The binder covered a mostly hydrophobic surface of the bacterial hydrogenase maturation factor HypC, formed by strands, their neighbouring loops and a C-terminal helix, with several charged residues along it.

Target sequence: MCLAIPARIIAMREDGLADVELEGVTKEVSLDLVPEAGPGDYVIVHVGYALSLLSEEEAQRTLALFAEAGTGAAA

Starting binder: SRFRRLNRRERKRFIRAILEDFFDEWRKLYELFSSRNNNGDGGGSIARIIFEIISRQKAELYNHIEKKIDD

Structure prediction before any mutation:
């Protein structure tokens, strides 16, 4: 699922790479489009690139909206 | 990463392609939820939530990308 779900940066790697947690899975992504990002930041990831930083509030709001849309449809 | 090796024109094309692909997937989701929720009348709230997420992120991504392209 790579539909702009916020991912949290766990650790920085070399060469502009970072480990992020996305849906409970650790993935390696490039931060070349958002070089200002660091551990603890939320990012939107697509095709192996972080596209944008999100504030913690925006990330939690986005995650809540995804959960509401998915669970609301099932419930 | 390969992005670092791209020249300015190639970076511009790469960024536009990735953004177009990203929003194309969101547009398909919006259409799916709008079609399904229109039958229920009250389902427009879910489609509207998806639309607001897409619209907010689109504006932020374009602002970020324009800064990088101009520099």
């Amino acid at each position: 699922m790579c539909l702009a779900i916020p991912a949290r940066i766990i650790a920085m790697r070399e060469d502009g790479l970072a480990d992020v947690e996305l849906e409970g899975v650790t993935k390696e992504v490039s931060l070349d489009l958002v070089p200002e990002a660091g551990p603890g930041d939320y990012v939107i990831v697509h095709v192996g690139y972080a596209l944008s930083l999100l504030s913690e509030e925006e990330a939690q709001r986005t995650l809540a909206l995804f959960a509401e849309a998915g669970t609301g449809a099932a419930a | 990463s390969r992005f670092r090796r791209l020249n300015r024109r190639e970076r511009k094309r790469f960024i536009r392609a990735i953004l177009e692909d990203f929003f194309d997937e969101w547009r398909k989701l919006y259409e799916l939820f709008s079609s399904r929720n229109n039958n229920g009348d009250g389902g427009g709230s879910i489609a509207r939530i998806i639309f607001e997420i897409i619209s907010r992120q689109k504006a932020e991504l374009y602002n970020h990308i324009e800064k990088k392209i101009d520099d």

This 71-residue minibinder laid its N-terminal loop against target Asp32, Leu33 and Tyr49, its first helix across His46 and Leu51, and its second helix along Ile44 and Leu65. All structures and binding effects described here were computed, and none was measured. Each candidate was made from, and compared with, the best design so far, called the reference.

## Candidate 1

Phe14Gln, Asp21Arg and Leu61Asn together ranked worse. The original binder residues had, respectively, rested on target Tyr49, hydrogen-bonded to His46, and touched Leu51 and Ser52. No reliable complex was predicted, so the loss of these interactions was only a plausible explanation.

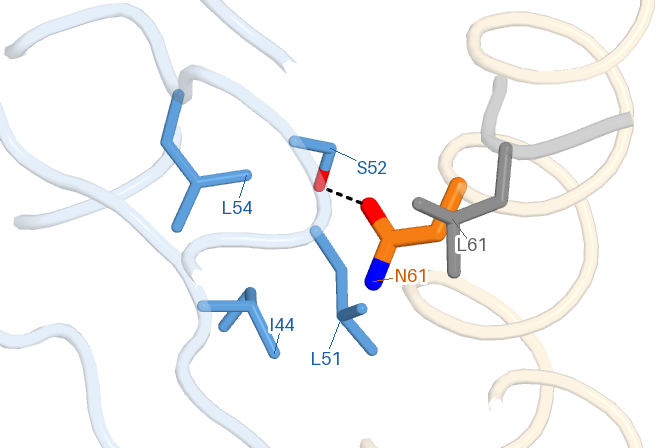
Leu61Asn near target Ile44, Leu51 and Ser52, with the old side chain gray, the new one orange and target residues blue. Dashes in these pictures mark polar contacts in a single prediction; the discussion ignores those that don't recur across predictions.

## Candidate 2

Ile46Ala, Ile49Val and His64Met, all in the second helix, left predicted affinity about the same. Binder Ala46 nearly lost contact with target Ala69, but Val49 still reached target Leu65. Methionine at 64, like histidine, only grazed the surface.

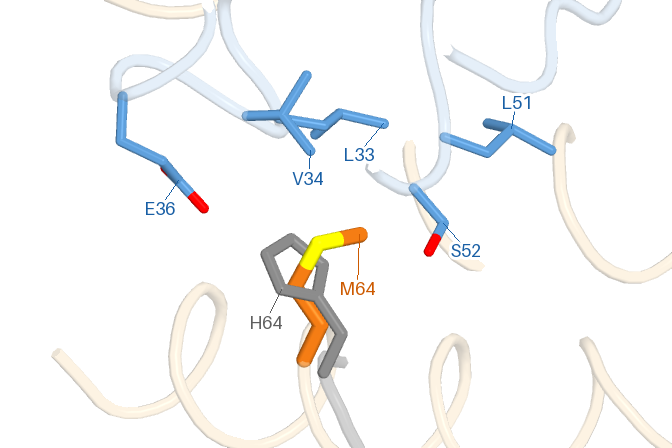
His64Met near target Val34, Glu36 and Ser52.

## Candidate 3

The predicted effect of Phe3Tyr, Ile46Val and Leu61His was neutral. In the binder's loop, tyrosine kept phenylalanine's contacts with target Asp32, Leu33 and Tyr49. Valine still met target Ala69, and histidine exchanged target Leu51 for Ile44, so packing was largely preserved.

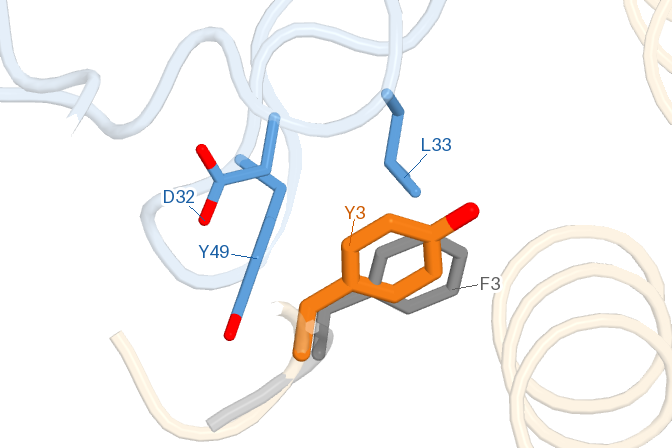
Phe3Tyr beside target Asp32, Leu33 and Tyr49.

## Candidate 4

With Phe3Ile, Phe22Asn, Leu29Met and Glu52Asp, predicted affinity was lower. Binder Phe22, in the first helix, had sat among target Ala4, Ile44, His46 and Leu51, a largely nonpolar patch that would suit a small amide poorly. However, the candidate's placement was uncertain, and no mutation could be singled out.

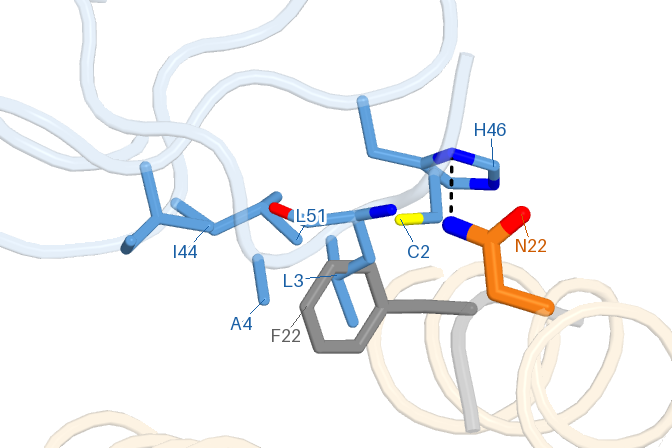
Phe22Asn among target Ala4, Ile44, His46 and Leu51.

## Candidate 5

Phe14Ile alone ranked worse. This first-helix phenylalanine had lain against target Tyr49. Isoleucine is also hydrophobic, so the ring's flat shape or reach probably mattered, although the new complex could not be modelled with confidence.

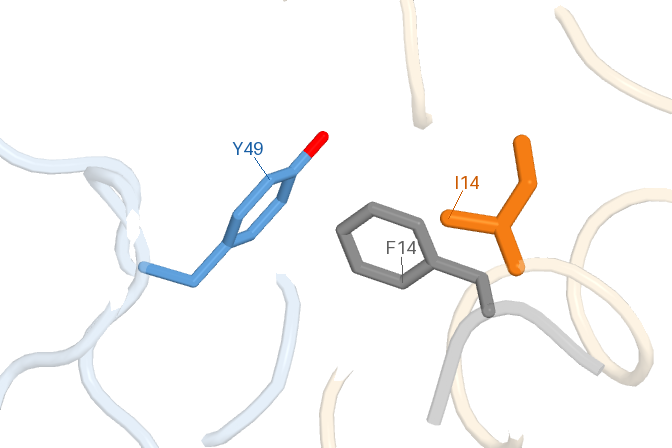
Phe14Ile beside target Tyr49.

## Candidate 6

Asp21Leu had a negative predicted effect. The first-helix aspartate had formed a hydrogen bond with target His46, which leucine's side chain cannot do. That loss was the likely cause, though no dependable pose emerged.

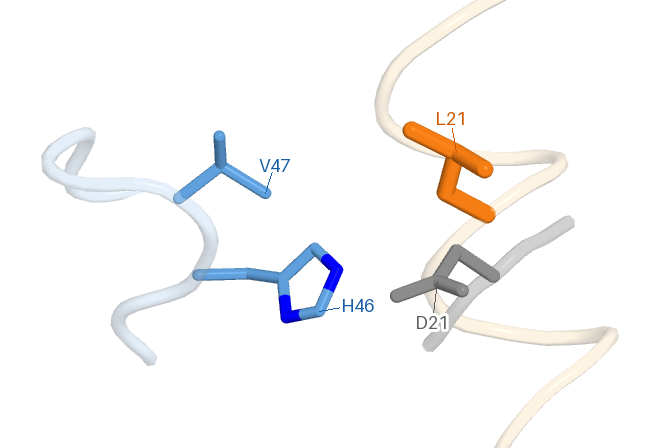
Asp21Leu near target His46 and Val47.

## Candidate 7

Phe3Tyr with His64Asn ranked better and became the reference. Binder Tyr3 kept the existing loop contacts, while Asn64 hydrogen-bonded to target Ser52, where histidine had merely brushed Val34 and Glu36. Binder Arg48 also gained a salt bridge to target Glu68. Since Phe3Tyr had appeared in a neutral candidate, asparagine seemed the likelier contributor.

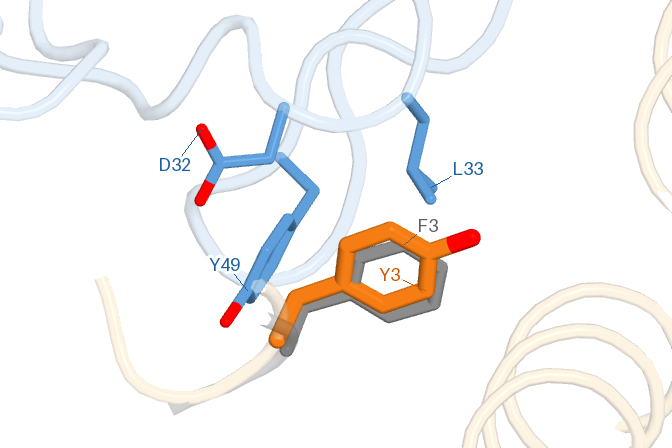
Phe3Tyr with target Asp32, Leu33 and Tyr49.

## Candidate 8

Ser45Arg and Ile50Leu made little difference to the ranking. In the second helix, Arg45 remained peripheral and Leu50 gained contact with target Phe66. Binder Arg48 lost its salt bridge, perhaps cancelling that gain.

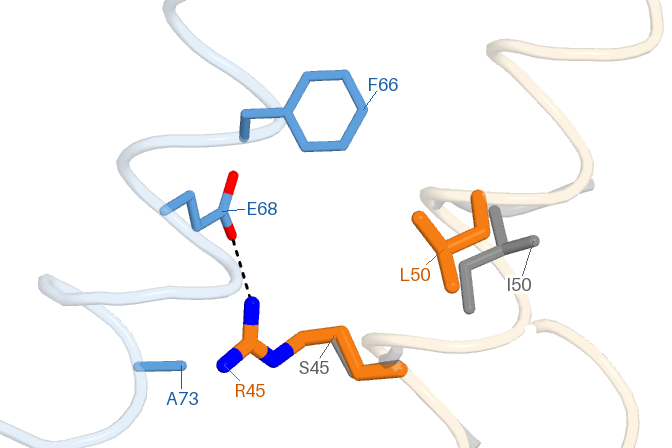
Ser45Arg and Ile50Leu near target Phe66, Glu68 and Ala73.

## Candidate 9

Predicted affinity was higher with Arg11Gln, Trp26Met, Glu60Ala and Lys68Leu, and all four were carried forward. Binder Ala60 removed a negative charge near target Glu58 and made a backbone hydrogen bond to Ser52, which binder Asn64 released. At binder position 68, leucine packed against target Leu33, replacing a hydrogen bond to its backbone and a salt bridge to Glu36. Binder Met26 kept target Leu3 and Ala4 but lost Phe66, and position 11 stayed off the interface. Less repulsion and new nonpolar contact may both have helped.

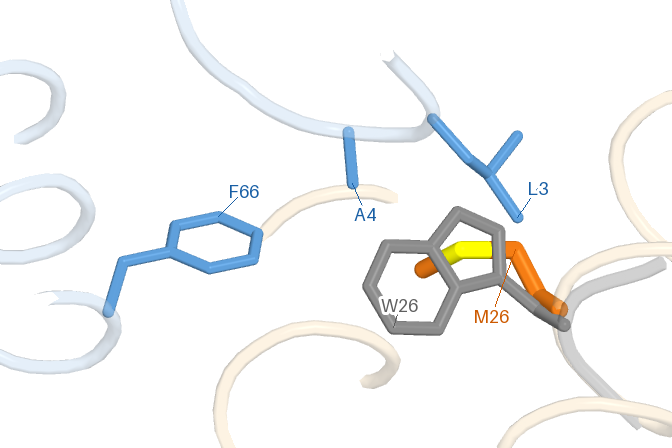
Trp26Met near target Leu3, Ala4 and Phe66.

## Candidate 10

Phe14Glu, Ile18Phe, Ala60Gln and Lys67Glu ranked far worse. No trustworthy complex was obtained. A charge replaced the binder ring facing target Tyr49, and the bulkier binder residue 18 may have crowded target Val47 and Leu51.

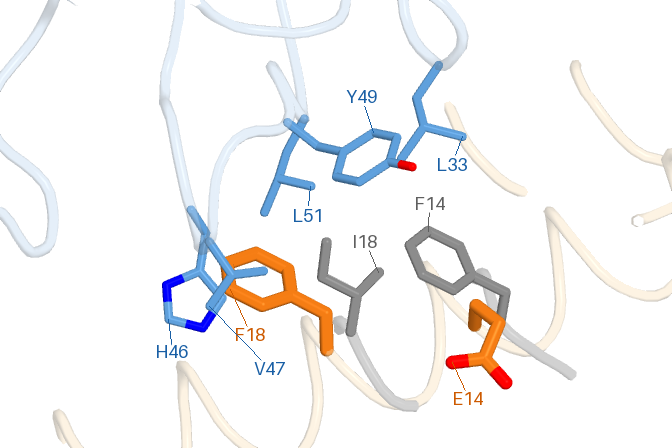
Ile18Phe and Phe14Glu, laid onto the earlier pose, near target Val47, Tyr49 and Leu51.

## Candidate 11

On its own, Ile50Leu left predicted affinity essentially unchanged. Neither side chain touched the target consistently in this background, and a new contact between binder Ile53 and target Thr62 brought no evident benefit.

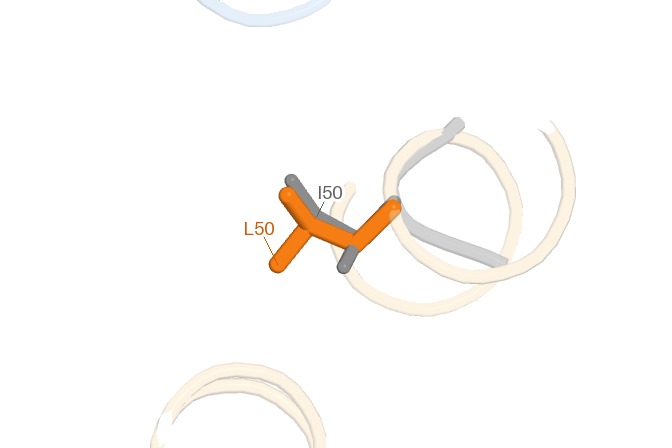
Ile50Leu, with no target residue close enough to be drawn.

## Candidate 12

Tyr3Ser with Ile46Lys had a strongly negative predicted effect. Binder Tyr3 had covered target Asp32, Leu33 and Tyr49, whereas Ile46 had scarcely reached target Ala69. Losing the ring therefore seemed the likelier cause, but the binding mode was unresolved.

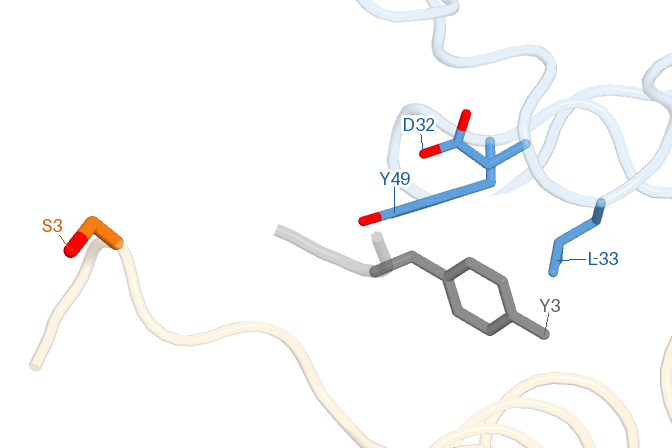
Tyr3Ser, laid onto the earlier pose, beside target Asp32, Leu33 and Tyr49.

## Candidate 13

Gln57Ser and Asn64Trp lowered predicted affinity. In the reference, both second-helix amides hydrogen-bonded to the target backbone, Gln57 at target Ala4 and Asn64 at target Leu33 and Leu51. Serine hardly reached target Ile44, and tryptophan leaned on Leu33 without those bonds. Packing apparently did not compensate for the lost polar contacts.

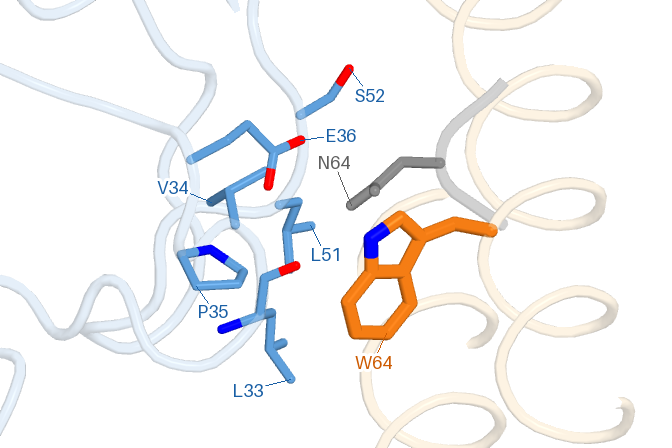
Asn64Trp near target Leu33, Leu51 and Ser52.

## Candidate 14

Arg2Pro, Ile49Glu and Leu61Val ranked better, giving a new reference. Binder Pro2 stayed marginal, Glu49 retained only target Leu65, and Val61 kept target Ile44 and Leu51 but lost Ser52. These contacts did not explain the gain. Shifts elsewhere may have contributed, as binder Glu25, Ile50 and Ile53 newly met target His46, Leu65 and Thr62, respectively.

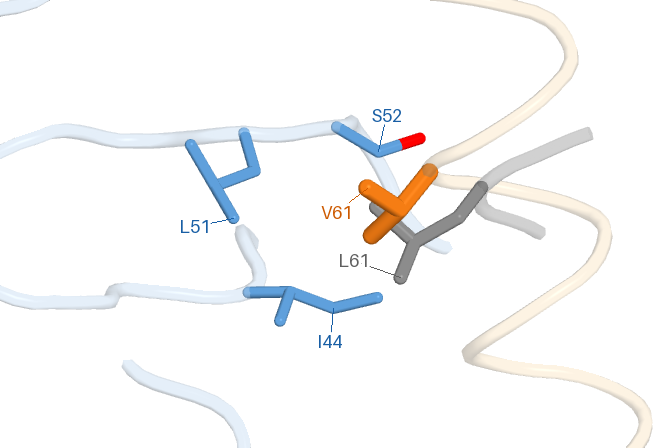
Leu61Val beside target Ile44, Leu51 and Ser52.

## Candidate 15

The predicted effect of Asp41Glu and Gly42Val was positive, and both were kept. These positions, in the loop between the binder's helices, had no lasting target contact before or after. Valine restricts the backbone more than glycine, so the effect may have been indirect: binder Phe33 now reached target Phe66, and binder Ile46 reached target Glu68.

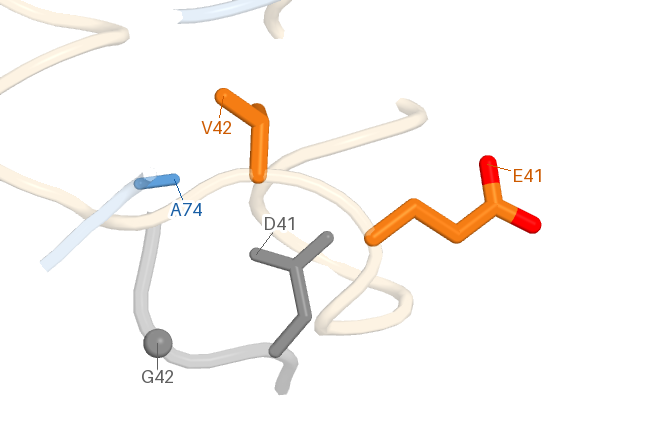
Gly42Val and Asp41Glu near target Ala74, with the old binder laid onto the new pose.

## Candidate 16

Predicted affinity was much lower with Tyr3Glu, Arg4Lys, Phe22Tyr and Ile46Tyr. Binder Tyr22 preserved its packing, and Tyr46 met target Leu65 and Ala69. The binder's N-terminal loop, however, disengaged, losing the Tyr3 contacts, the Ser1 hydrogen bonds and the salt bridge from Arg4 to target Asp32. That aspartate may have repelled the new glutamate.

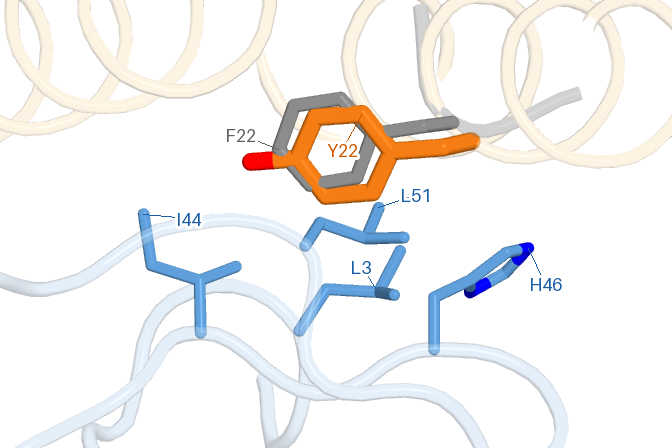
Phe22Tyr among target Leu3, Ile44, His46 and Leu51.

## Candidate 17

Tyr3Ala, Arg4Tyr, Asn64Tyr and Leu68Val together ranked far worse. They removed the binder loop's original ring, the charge paired with target Asp32 and an amide bonded to the target backbone, and shortened a side chain touching target Leu33. Without a reliable pose, these possible causes could not be separated.

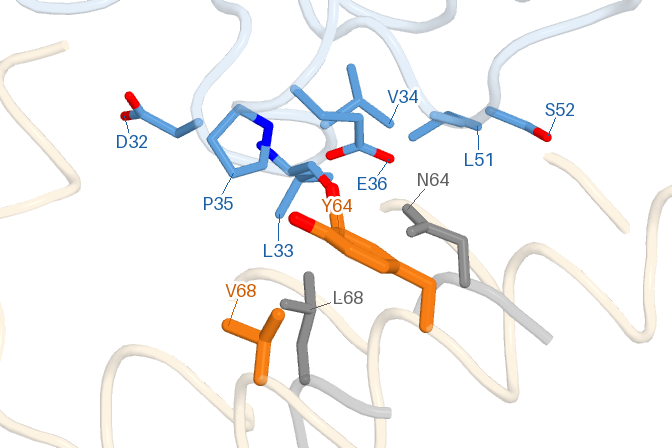
Asn64Tyr and Leu68Val near target Leu33, Glu36 and Leu51.

## Candidate 18

Ile65Met alone raised predicted affinity and was carried forward. Isoleucine, late in the second helix, had touched target Leu33, while methionine reached both Leu33 and Leu51. Its longer, flexible chain probably fitted this hydrophobic patch more fully.

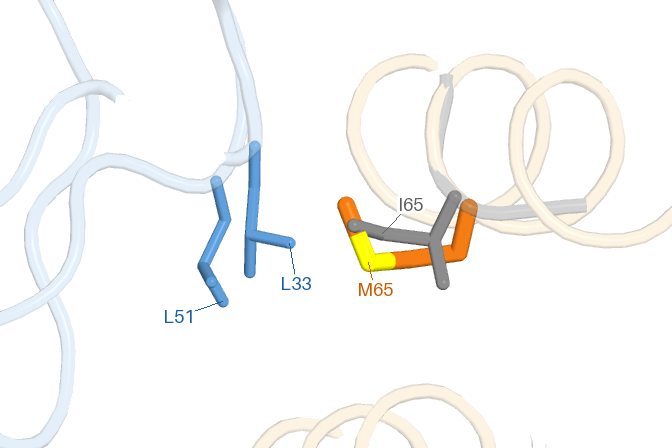
Ile65Met beside target Leu33 and Leu51.

## Candidate 19

Gln57Ile ranked about level with the reference and was not kept. Isoleucine lost the hydrogen bond to the backbone of target Ala4, but retained packing against Ala4 and Ile44 and added Leu54. Nonpolar contact may have offset the missing bond.

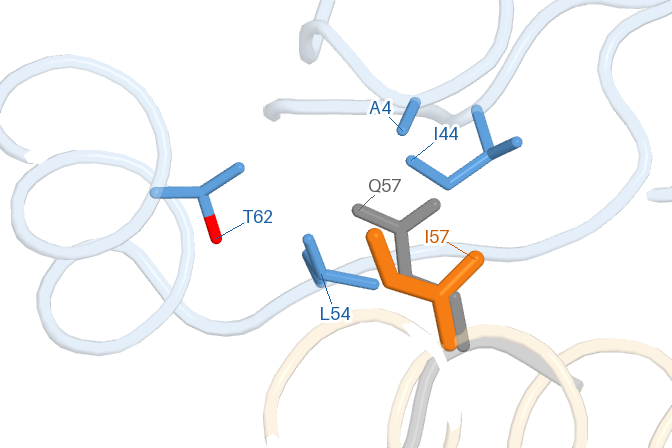
Gln57Ile near target Ala4, Ile44 and Leu54.

## The resulting design

Candidate 18 was the best overall and ranked far better than the start, with a confidently predicted interface. It carried Arg2Pro, Phe3Tyr, Arg11Gln, Trp26Met, Asp41Glu, Gly42Val, Ile49Glu, Glu60Ala, Leu61Val, His64Asn, Ile65Met and Lys68Leu.

Final sequence: SPYRRLNRREQKRFIRAILEDFFDEMRKLYELFSSRNNNGEVGGSIAREIFEIISRQKAAVYNNMEKLIDD

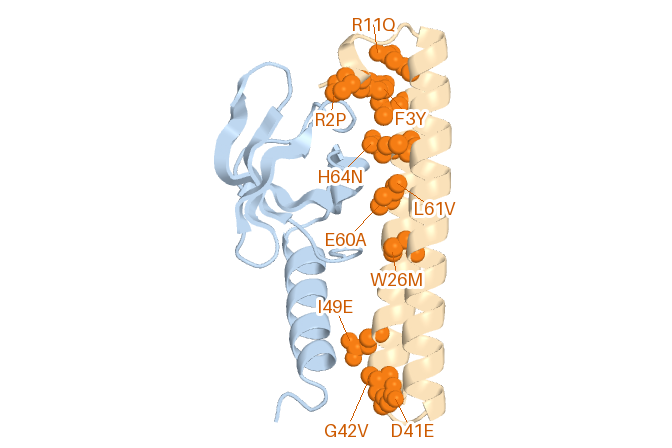
The final complex, with the target pale blue, the binder pale orange and side chains that differ from the start as orange spheres.

## What this target wanted

The predictions favored aromatic rings at binder positions 3 and 14 against target Tyr49, and hydrophobic side chains at 18, 22, 61, 65 and 68 over target Leu33, Ile44 and Leu51. The favored polar binder residues were Arg4 opposite target Asp32, Asp21 opposite target His46, and Asn64 against the target backbone. Position 57 accepted glutamine or isoleucine, and 61 tolerated histidine. Single mutations supported binder Phe14, Asp21 and Met65, while the other preferences were inferred from combinations.

The predictions disfavored candidates that removed the rings at binder positions 3, 14 or 22, replaced Asp21, or put tryptophan or tyrosine at 64. More tentatively, they argued against acidic side chains near target Asp32 and Glu58.